The target is Immunity protein 30 from Lachnospiraceae, possibly one domain of it.

Target sequence: MKYYKELTAAIISEDFYLTDEIISKIKTEDDSIEYVTMILTFMENNPDIDYGMPGPIVHYVEKYYQSGYEQLLHESVIRKPTVHTLWMFNRVINGSDKPEKEKYLSSLKEISNNIGNVGVIHI

Starting nanobody binder (both chains are numbered sequentially): QVQLVESGGGLVQPGGSLRLSCAASGFTVSRYSMYWVRQAPGKGPEWLSHMIGLLGIKKYTDSVKGRFTISRDNAKNTLYLQMNSLKPDDTAVYYCVADLGPPPFAYYWGQGTQVTVSS

The two are predicted to dock like this:
Amino acid sequence: MKYYKELTAAIISEDFYLTDEIISKIKTEDDSIEYVTMILTFMENNPDIDYGMPGPIVHYVEKYYQSGYEQLLHESVIRKPTVHTLWMFNRVINGSDKPEKEKYLSSLKEISNNIGNVGVIHI
Amino acid sequence: QVQLVESGGGLVQPGGSLRLSCAASGFTVSRYSMYWVRQAPGKGPEWLSHMIGLLGIKKYTDSVKGRFTISRDNAKNTLYLQMNSLKPDDTAVYYCVADLGPPPFAYYWGQGTQVTVSS
């Protein structure tokens, strides 16, 4: 990943213009689903950074919607849920067909039971 | 058809309180992420608070944290913003916003309700 260090430094700085510039370079020069895996792992380990609403990173990873993003995000929230990735996951749930939606909702219920601080999930 | 209708704005003295309501139709508030956003005259929009999806996780910007409380009533399909310790700087049009994702992003906005904090 050519832009890994540059991207992570920009994310830590919370400079959304700089982050968006680097993402534009990634899209044209080094576009890969490996960046989605890296971003999700980074979010797991940095839950308190302001990523935006939605911010440039979420716009980038959601480019892989229906192209592998859903599985990677699902694995991420099971592994180490964060407020921001649970927000992203809810968006995946909203667009899911019934067999996958039931699987995702079951996972969300387990996450909710383990956290103890979140509202009750209605299915 | 998606609709968001805000109410509860008005004129209030500094230190006062207001409760804003956002009646939603065309979708279920308990399943989707929703926001309160305000826009003061001559300023850009400020995203104040977020009610995150099914789990109902609450987030606040620093300028309102501790003074404002986001909540929802799923039976009434309504989002609320309780505003306490109001200041003249809180004077703005307040909007209810919904994110009905999946990707891509498309936000739905209400018409807004005016809050004026003045002696």

Nothing here is measured in a lab: the structures are computed, and each effect is judged by how a prediction model scores the interface.

What happens with L to T at position 54 and Y to M at position 107? In CDR2, binder L54 rests on target L108 and makes a backbone hydrogen bond to N90; in CDR3, binder Y107 lies against target P54. The candidate comes out behind the starting design in the prediction. Threonine keeps the hydrogen bond but loses L108, and methionine finds no stable contact, so lost nonpolar packing is the likely cost.

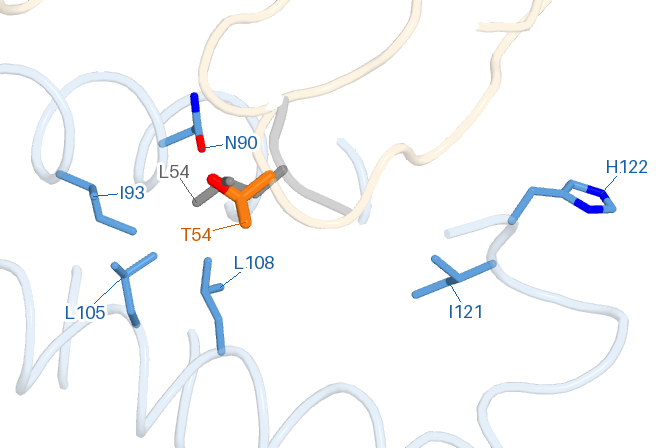
L to T at position 54 near target N90 and L108, with the old side chain gray, the new one orange and target residues blue. These views use one predicted model apiece and draw its polar contacts as dashes; only those that persist from model to model count as bonds in the text.

How does the starting design respond to S to G at position 33 and Y to D at position 107? Binder S33, in CDR1, grazes target W87, while Y107 covers target P54. By the score, this candidate is far inferior. Neither new residue holds a contact, and binder Y35 leaves target M53. A charged aspartate probably suits the nonpolar M53 and P54 loop poorly, though glycine may share the blame.

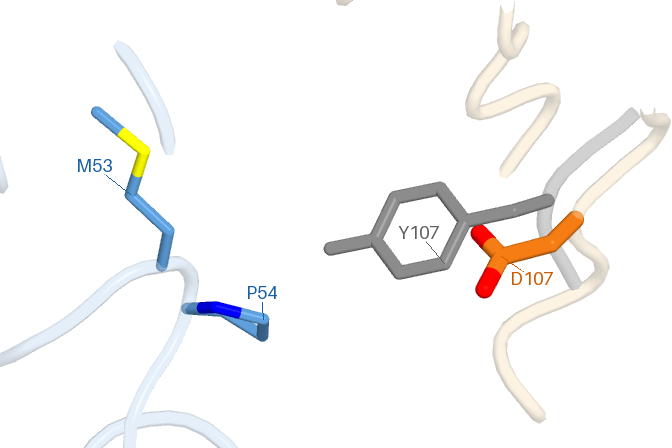
Y to D at position 107, beside target M53 and P54.

What about Y to K at position 32 with F to V at position 105? Binder Y32 leans on target N94, and the CDR3 ring of F105 sits among target P54, V58, H59, W87 and R91. The prediction puts this candidate ahead, and it becomes the running best with both mutations. Lysine only brushes N90 and N94, while valine keeps P54 and R91 and gains a backbone hydrogen bond to E62. Binder P103 also reaches target V92, and Y107 hydrogen-bonds to the target M53 backbone, suggesting that CDR3 settles differently.

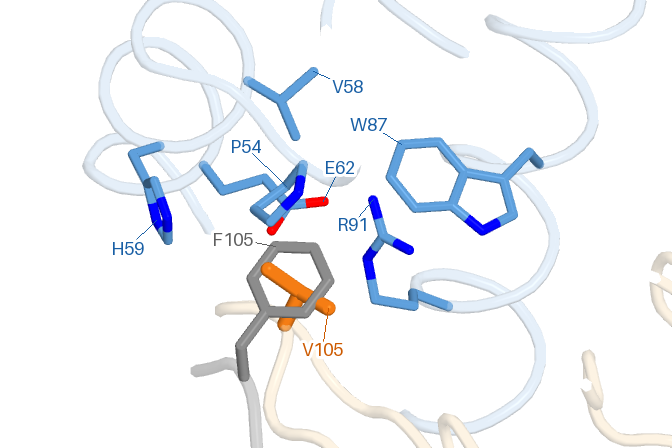
F to V at position 105, among target P54, V58, H59, E62, W87 and R91.

Where do I to T at position 52 and P to S at position 102 lead? Binder I52, in CDR2, lies on target W87, and P102, in CDR3, meets target Y65 and G95. The candidate falls far behind the running best, and the model cannot place it with confidence. There are no reliable contacts to read, but both mutations replace nonpolar side chains with small polar ones, and serine may also loosen the loop.

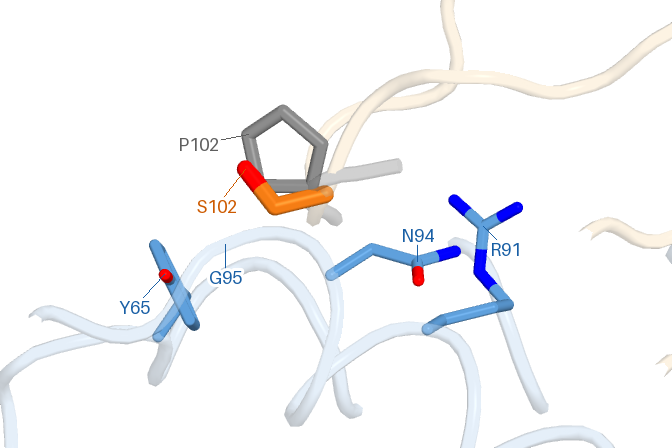
P to S at position 102, near target Y65, R91, N94 and G95.

What follows from P to G at position 103 and V to G at position 105? Binder P103 touches target E62, Y65, R91 and V92; V105 touches P54 and R91, and its backbone bonds to E62. The score rates the pair far inferior, with no trustworthy docked arrangement. Glycines remove packing surface and add flexibility, which plausibly leaves CDR3 without a defined shape.

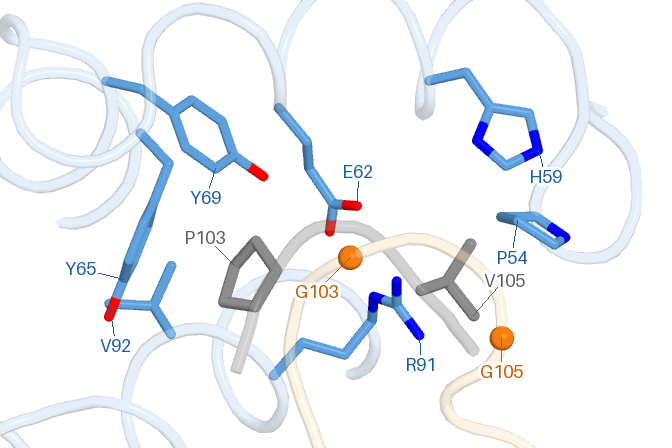
P to G at position 103 and V to G at position 105, near target P54, E62, Y65 and R91.

How does V to Y at position 105 fare alone? The binder's valine occupies the site between target P54 and R91. This candidate lands far behind in the prediction. Tyrosine merely skims R91, and binder W47 loses target M53, although new hydrogen bonds form to target N94. Since phenylalanine fits here in the starting design, the added hydroxyl may be what the site cannot accommodate.

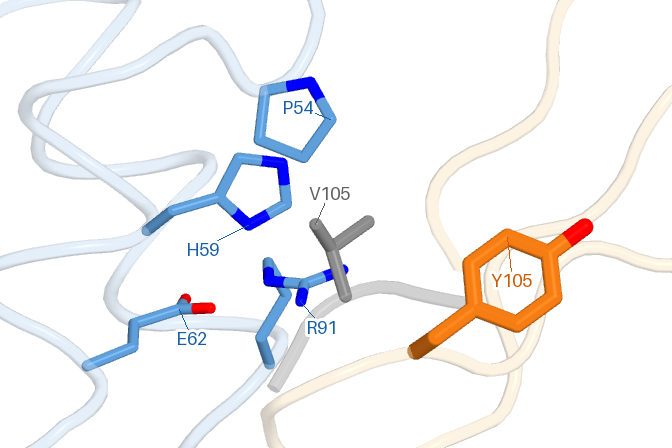
V to Y at position 105, with target P54, H59, E62 and R91.

What is the effect of H to Y at position 50 and L to I at position 55? In CDR2, binder H50 contacts target M53 and L55 contacts target L108. The result is inferior by the score. Tyrosine retains M53 and isoleucine adds L86 and S112, but binder W47 loses target M53, K59 loses V83, and R31 loses its backbone bond to N94. Local gains may come at the expense of the wider fit.

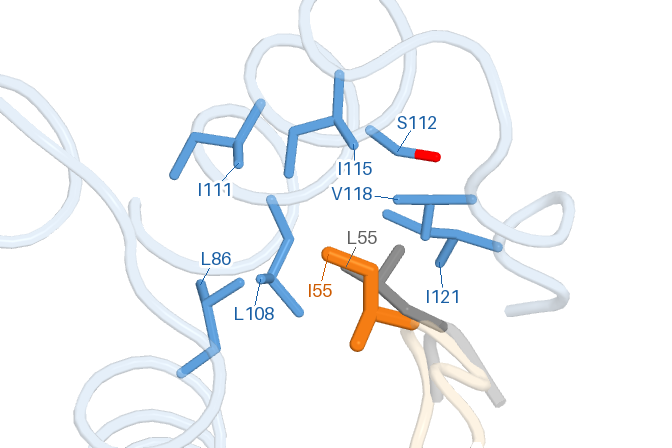
L to I at position 55, near target L86, L108 and S112.

What does K to Y at position 32, restoring the original residue, do? Binder K32 has only glancing contact with target N90 and N94. The candidate comes out behind. Tyrosine sits against N94 again, but binder R31 loses its backbone bond to that residue, and P103 loses target V92. This single mutation shows that lysine is favored in this setting, perhaps because it leaves its neighbor better placed.

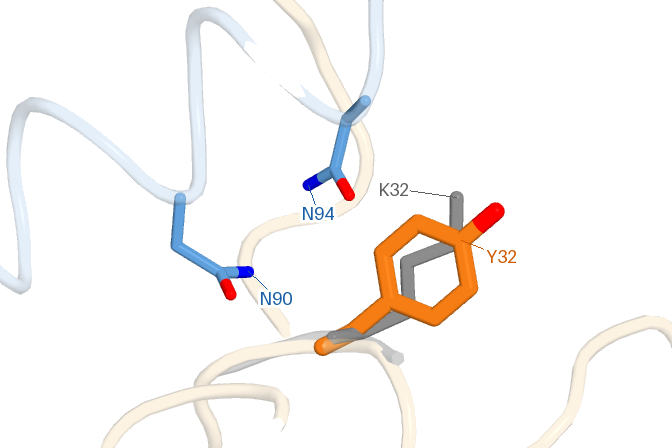
K to Y at position 32, beside target N90 and N94.

And K to S at position 32 with P to Y at position 103? Binder K32 lightly touches target N90 and N94, while P103 nestles against E62, Y65, R91 and V92. The prediction places this candidate far behind. Serine makes the same faint contacts as lysine, but tyrosine keeps only E62 and Y65, and binder V105 loses both target P54 and its bond to E62. Disruption of CDR3 looks the likelier cause, though neither mutation is isolated.

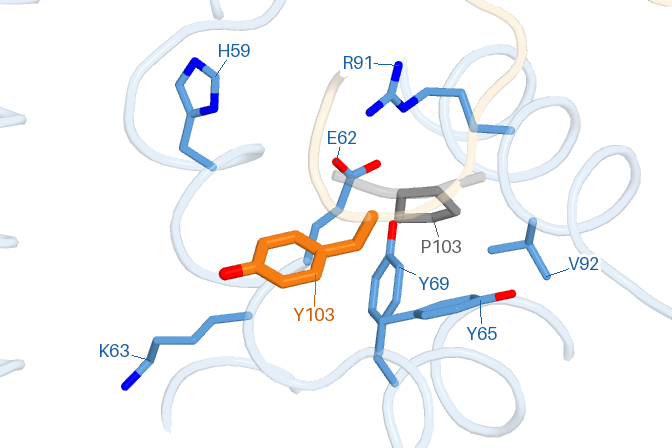
P to Y at position 103, near target E62, Y65, R91 and V92.

What comes of V to F at position 105? Binder V105 contacts target P54 and R91, with a backbone hydrogen bond to E62. By the score, the candidate is inferior to the running best. The ring regains V58, H59 and W87, but the E62 bond disappears, binder P103 loses target R91 and V92, and R31 loses its bond to N94. Here, filling the site seems to unsettle other contacts.

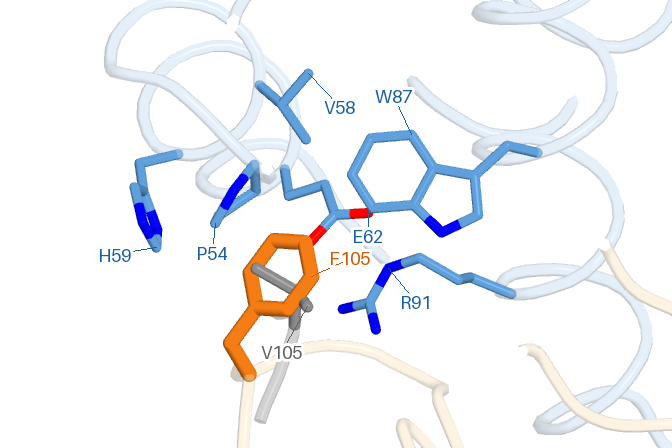
V to F at position 105, among target P54, V58, H59, W87 and R91.

How do L to I at position 54 and P to V at position 102 compare? Binder L54 lies on target L108, and P102 on Y65 and G95. Together they come out far behind. Isoleucine keeps L108 and bonds to N90 through its backbone, while valine meets Y65, R91 and V92 and forms backbone bonds with R91 and G95. A few contacts vanish elsewhere, including binder P103 with target R91, but the contacts do not explain so large a drop.

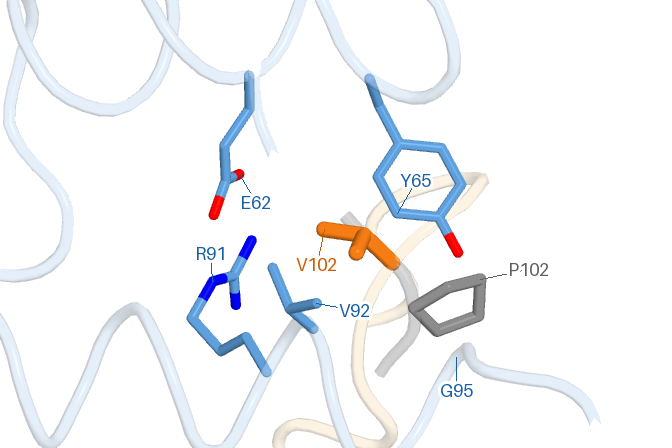
P to V at position 102, near target Y65, R91, V92 and G95.

What results from G to L at position 101? This binder glycine in CDR3 just grazes target R91 and N94. The score marks the candidate as far inferior. Leucine makes a backbone bond to N94 and other hydrogen bonds appear, but binder R31 loses its bonds to target N90 and N94, and D99 stops packing against R91. The loop probably needs glycine's small size or backbone freedom so close to the target helix.

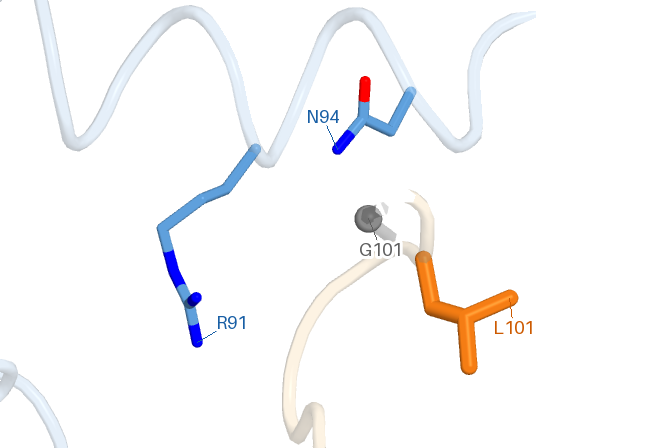
G to L at position 101, beside target R91 and N94.

What happens with S to N at position 33 and L to Y at position 54? Binder S33 is in slight contact with target W87 and N90, and L54 rests on L108. The candidate comes out ahead in the prediction, so both mutations pass into the running best. Asparagine lies against W87 and hydrogen-bonds to its backbone. Tyrosine spreads over I93, L105 and L108, with a backbone bond to N90. Binder I52 gains target V83, L86 and N90, while P103 loses V92 and V105 loses its E62 bond. A polar partner for the helix and a broader cover for the hydrophobic patch could each contribute.

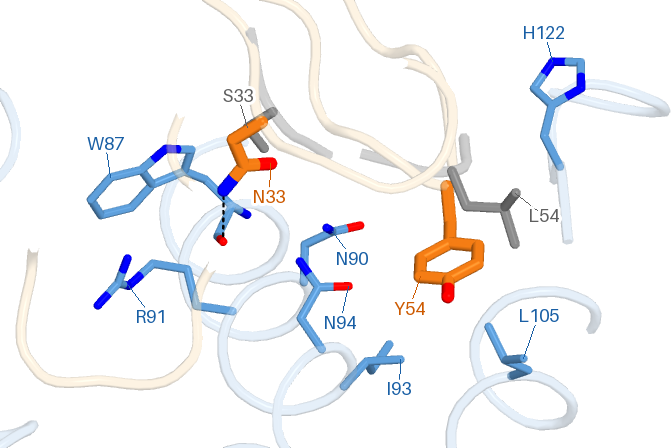
L to Y at position 54 and S to N at position 33, near target W87, N90, I93 and L105.

Where does N to I at position 33 with K to R at position 59 stand? Binder N33 packs against target W87 and bonds to its backbone; K59, in CDR2, touches target V83. It stands behind the running best in the prediction. Arginine keeps V83, and isoleucine contacts W87, N90 and R91, but its side chain cannot hydrogen-bond. That loss, along with binder I52 leaving target V83 and L86, may account for the decline.

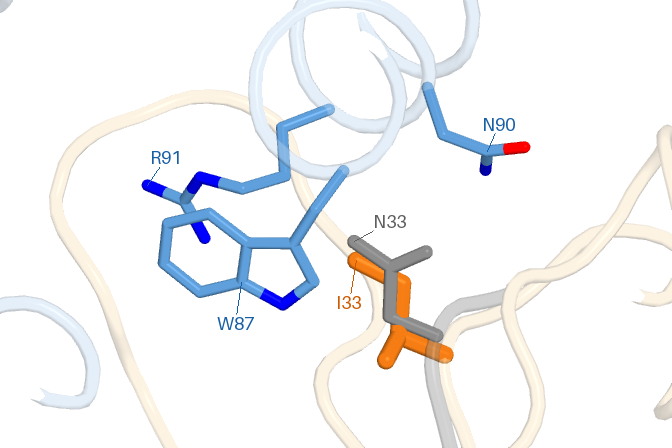
N to I at position 33, with target W87, N90 and R91.

What about L to H at position 100 and P to D at position 104? In CDR3, binder L100 only brushes target N94, and P104 only brushes R91. The pair is inferior by the score. Histidine remains marginal, and aspartate makes no lasting contact despite the nearby arginine. Binder P102 shifts partners, P103 loses target E62 and V105 loses P54, suggesting that the replaced residues help shape the loop.

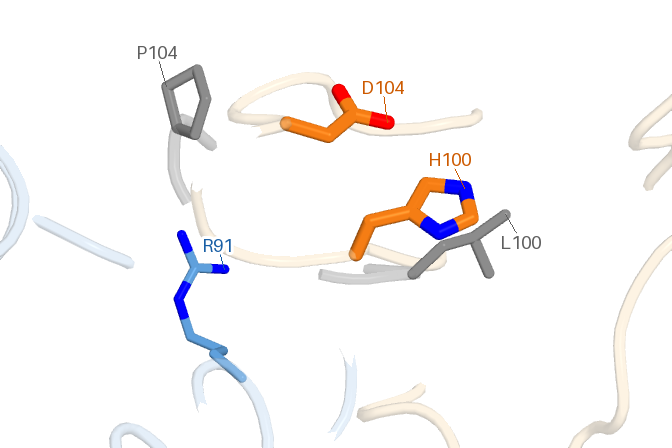
L to H at position 100 and P to D at position 104, near target R91.

How does the design respond to R to H at position 31 and P to W at position 104? Binder R31, in CDR1, bonds through its backbone to target N90 and N94, while P104 skims R91. The prediction has the candidate about level, and the running best is kept. Histidine preserves both bonds, as suits contacts made by the backbone. Tryptophan reaches target Y65, but binder V105 loses target P54 and H59, so gain and loss may cancel.

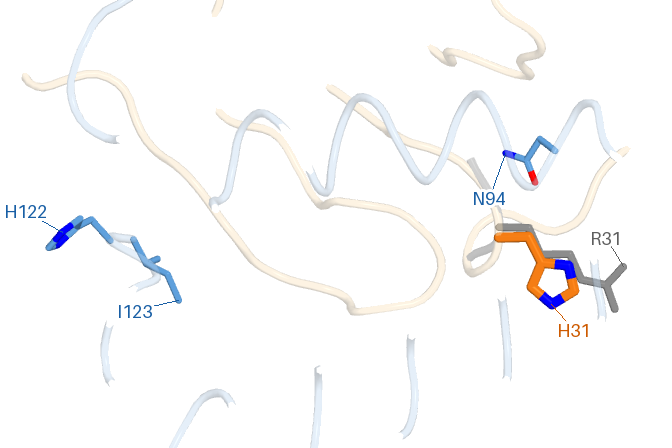
R to H at position 31, near target N94, H122 and I123.

What does V to F at position 105 do with binder N33 and Y54 in place? The valine now touches target P54 and H59. This candidate is superior by the score and becomes the running best. Phenylalanine contacts P54, V58, H59, E62, W87 and R91, with no losses elsewhere. The same mutation came out behind earlier, so its value depends on positions 33 and 54. Plausibly, with the E62 bond and the V92 contact already gone, the ring fills the site at little cost.

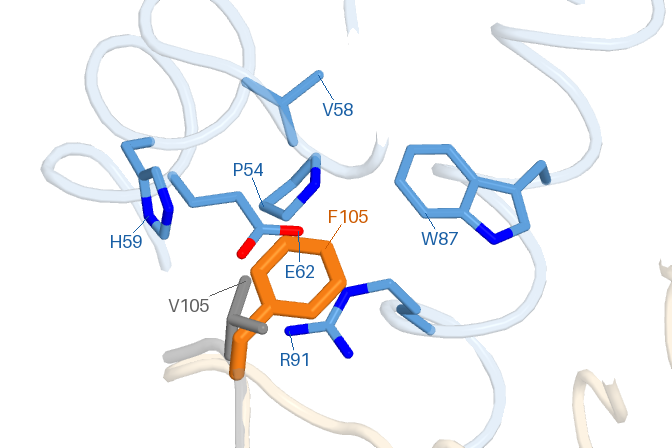
V to F at position 105, surrounded by target P54, V58, H59, E62, W87 and R91.

The best design overall carries Y to K at position 32, S to N at position 33 and L to Y at position 54, with the original F105 restored. It comes out far ahead of the start in the prediction, with a confidently modelled interface.

Final sequence: QVQLVESGGGLVQPGGSLRLSCAASGFTVSRKNMYWVRQAPGKGPEWLSHMIGYLGIKKYTDSVKGRFTISRDNAKNTLYLQMNSLKPDDTAVYYCVADLGPPPFAYYWGQGTQVTVSS

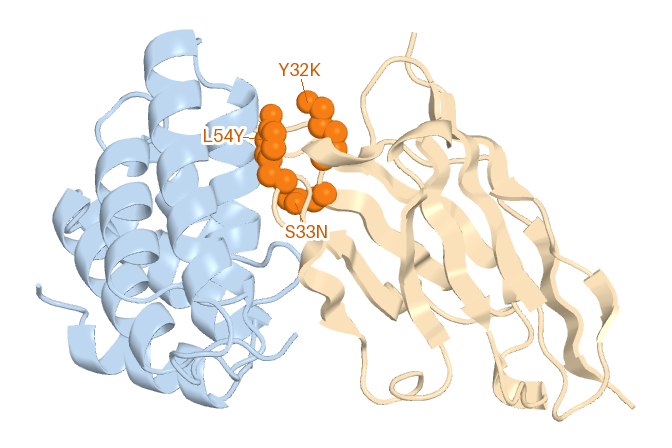
The whole final complex, with the target pale blue, the binder pale orange and side chains that differ from the start as orange spheres.

The predictions favor a binder that pairs hydrogen bonds along the target's W87 to N94 helix with nonpolar packing around it. The hydrogen bonds come from the backbones of binder positions 31 and 54 and from asparagine at 33, joined by a salt bridge from binder D99 to target R91. Lysine is preferred to tyrosine at 32 where they are compared directly. Binder I52, Y54, L55 and I57 supply hydrophobic or aromatic surface for target V83, L86, W87, I93, L105 and L108, while binder Y35, W47 and Y107 cover the target's M53 and P54 loop.

In CDR3, the predictions favor glycine at 101, prolines at 102 and 103 against target Y65, and a nonpolar side chain at 105, ideally phenylalanine once N33 and Y54 are present. They disfavor leucine at 101 and tyrosine at 105. On the weaker evidence of paired mutations, they also argue against replacing those two prolines, putting small polar residues at 52 or 54, adding aspartate at 104, or giving up the ring at 107.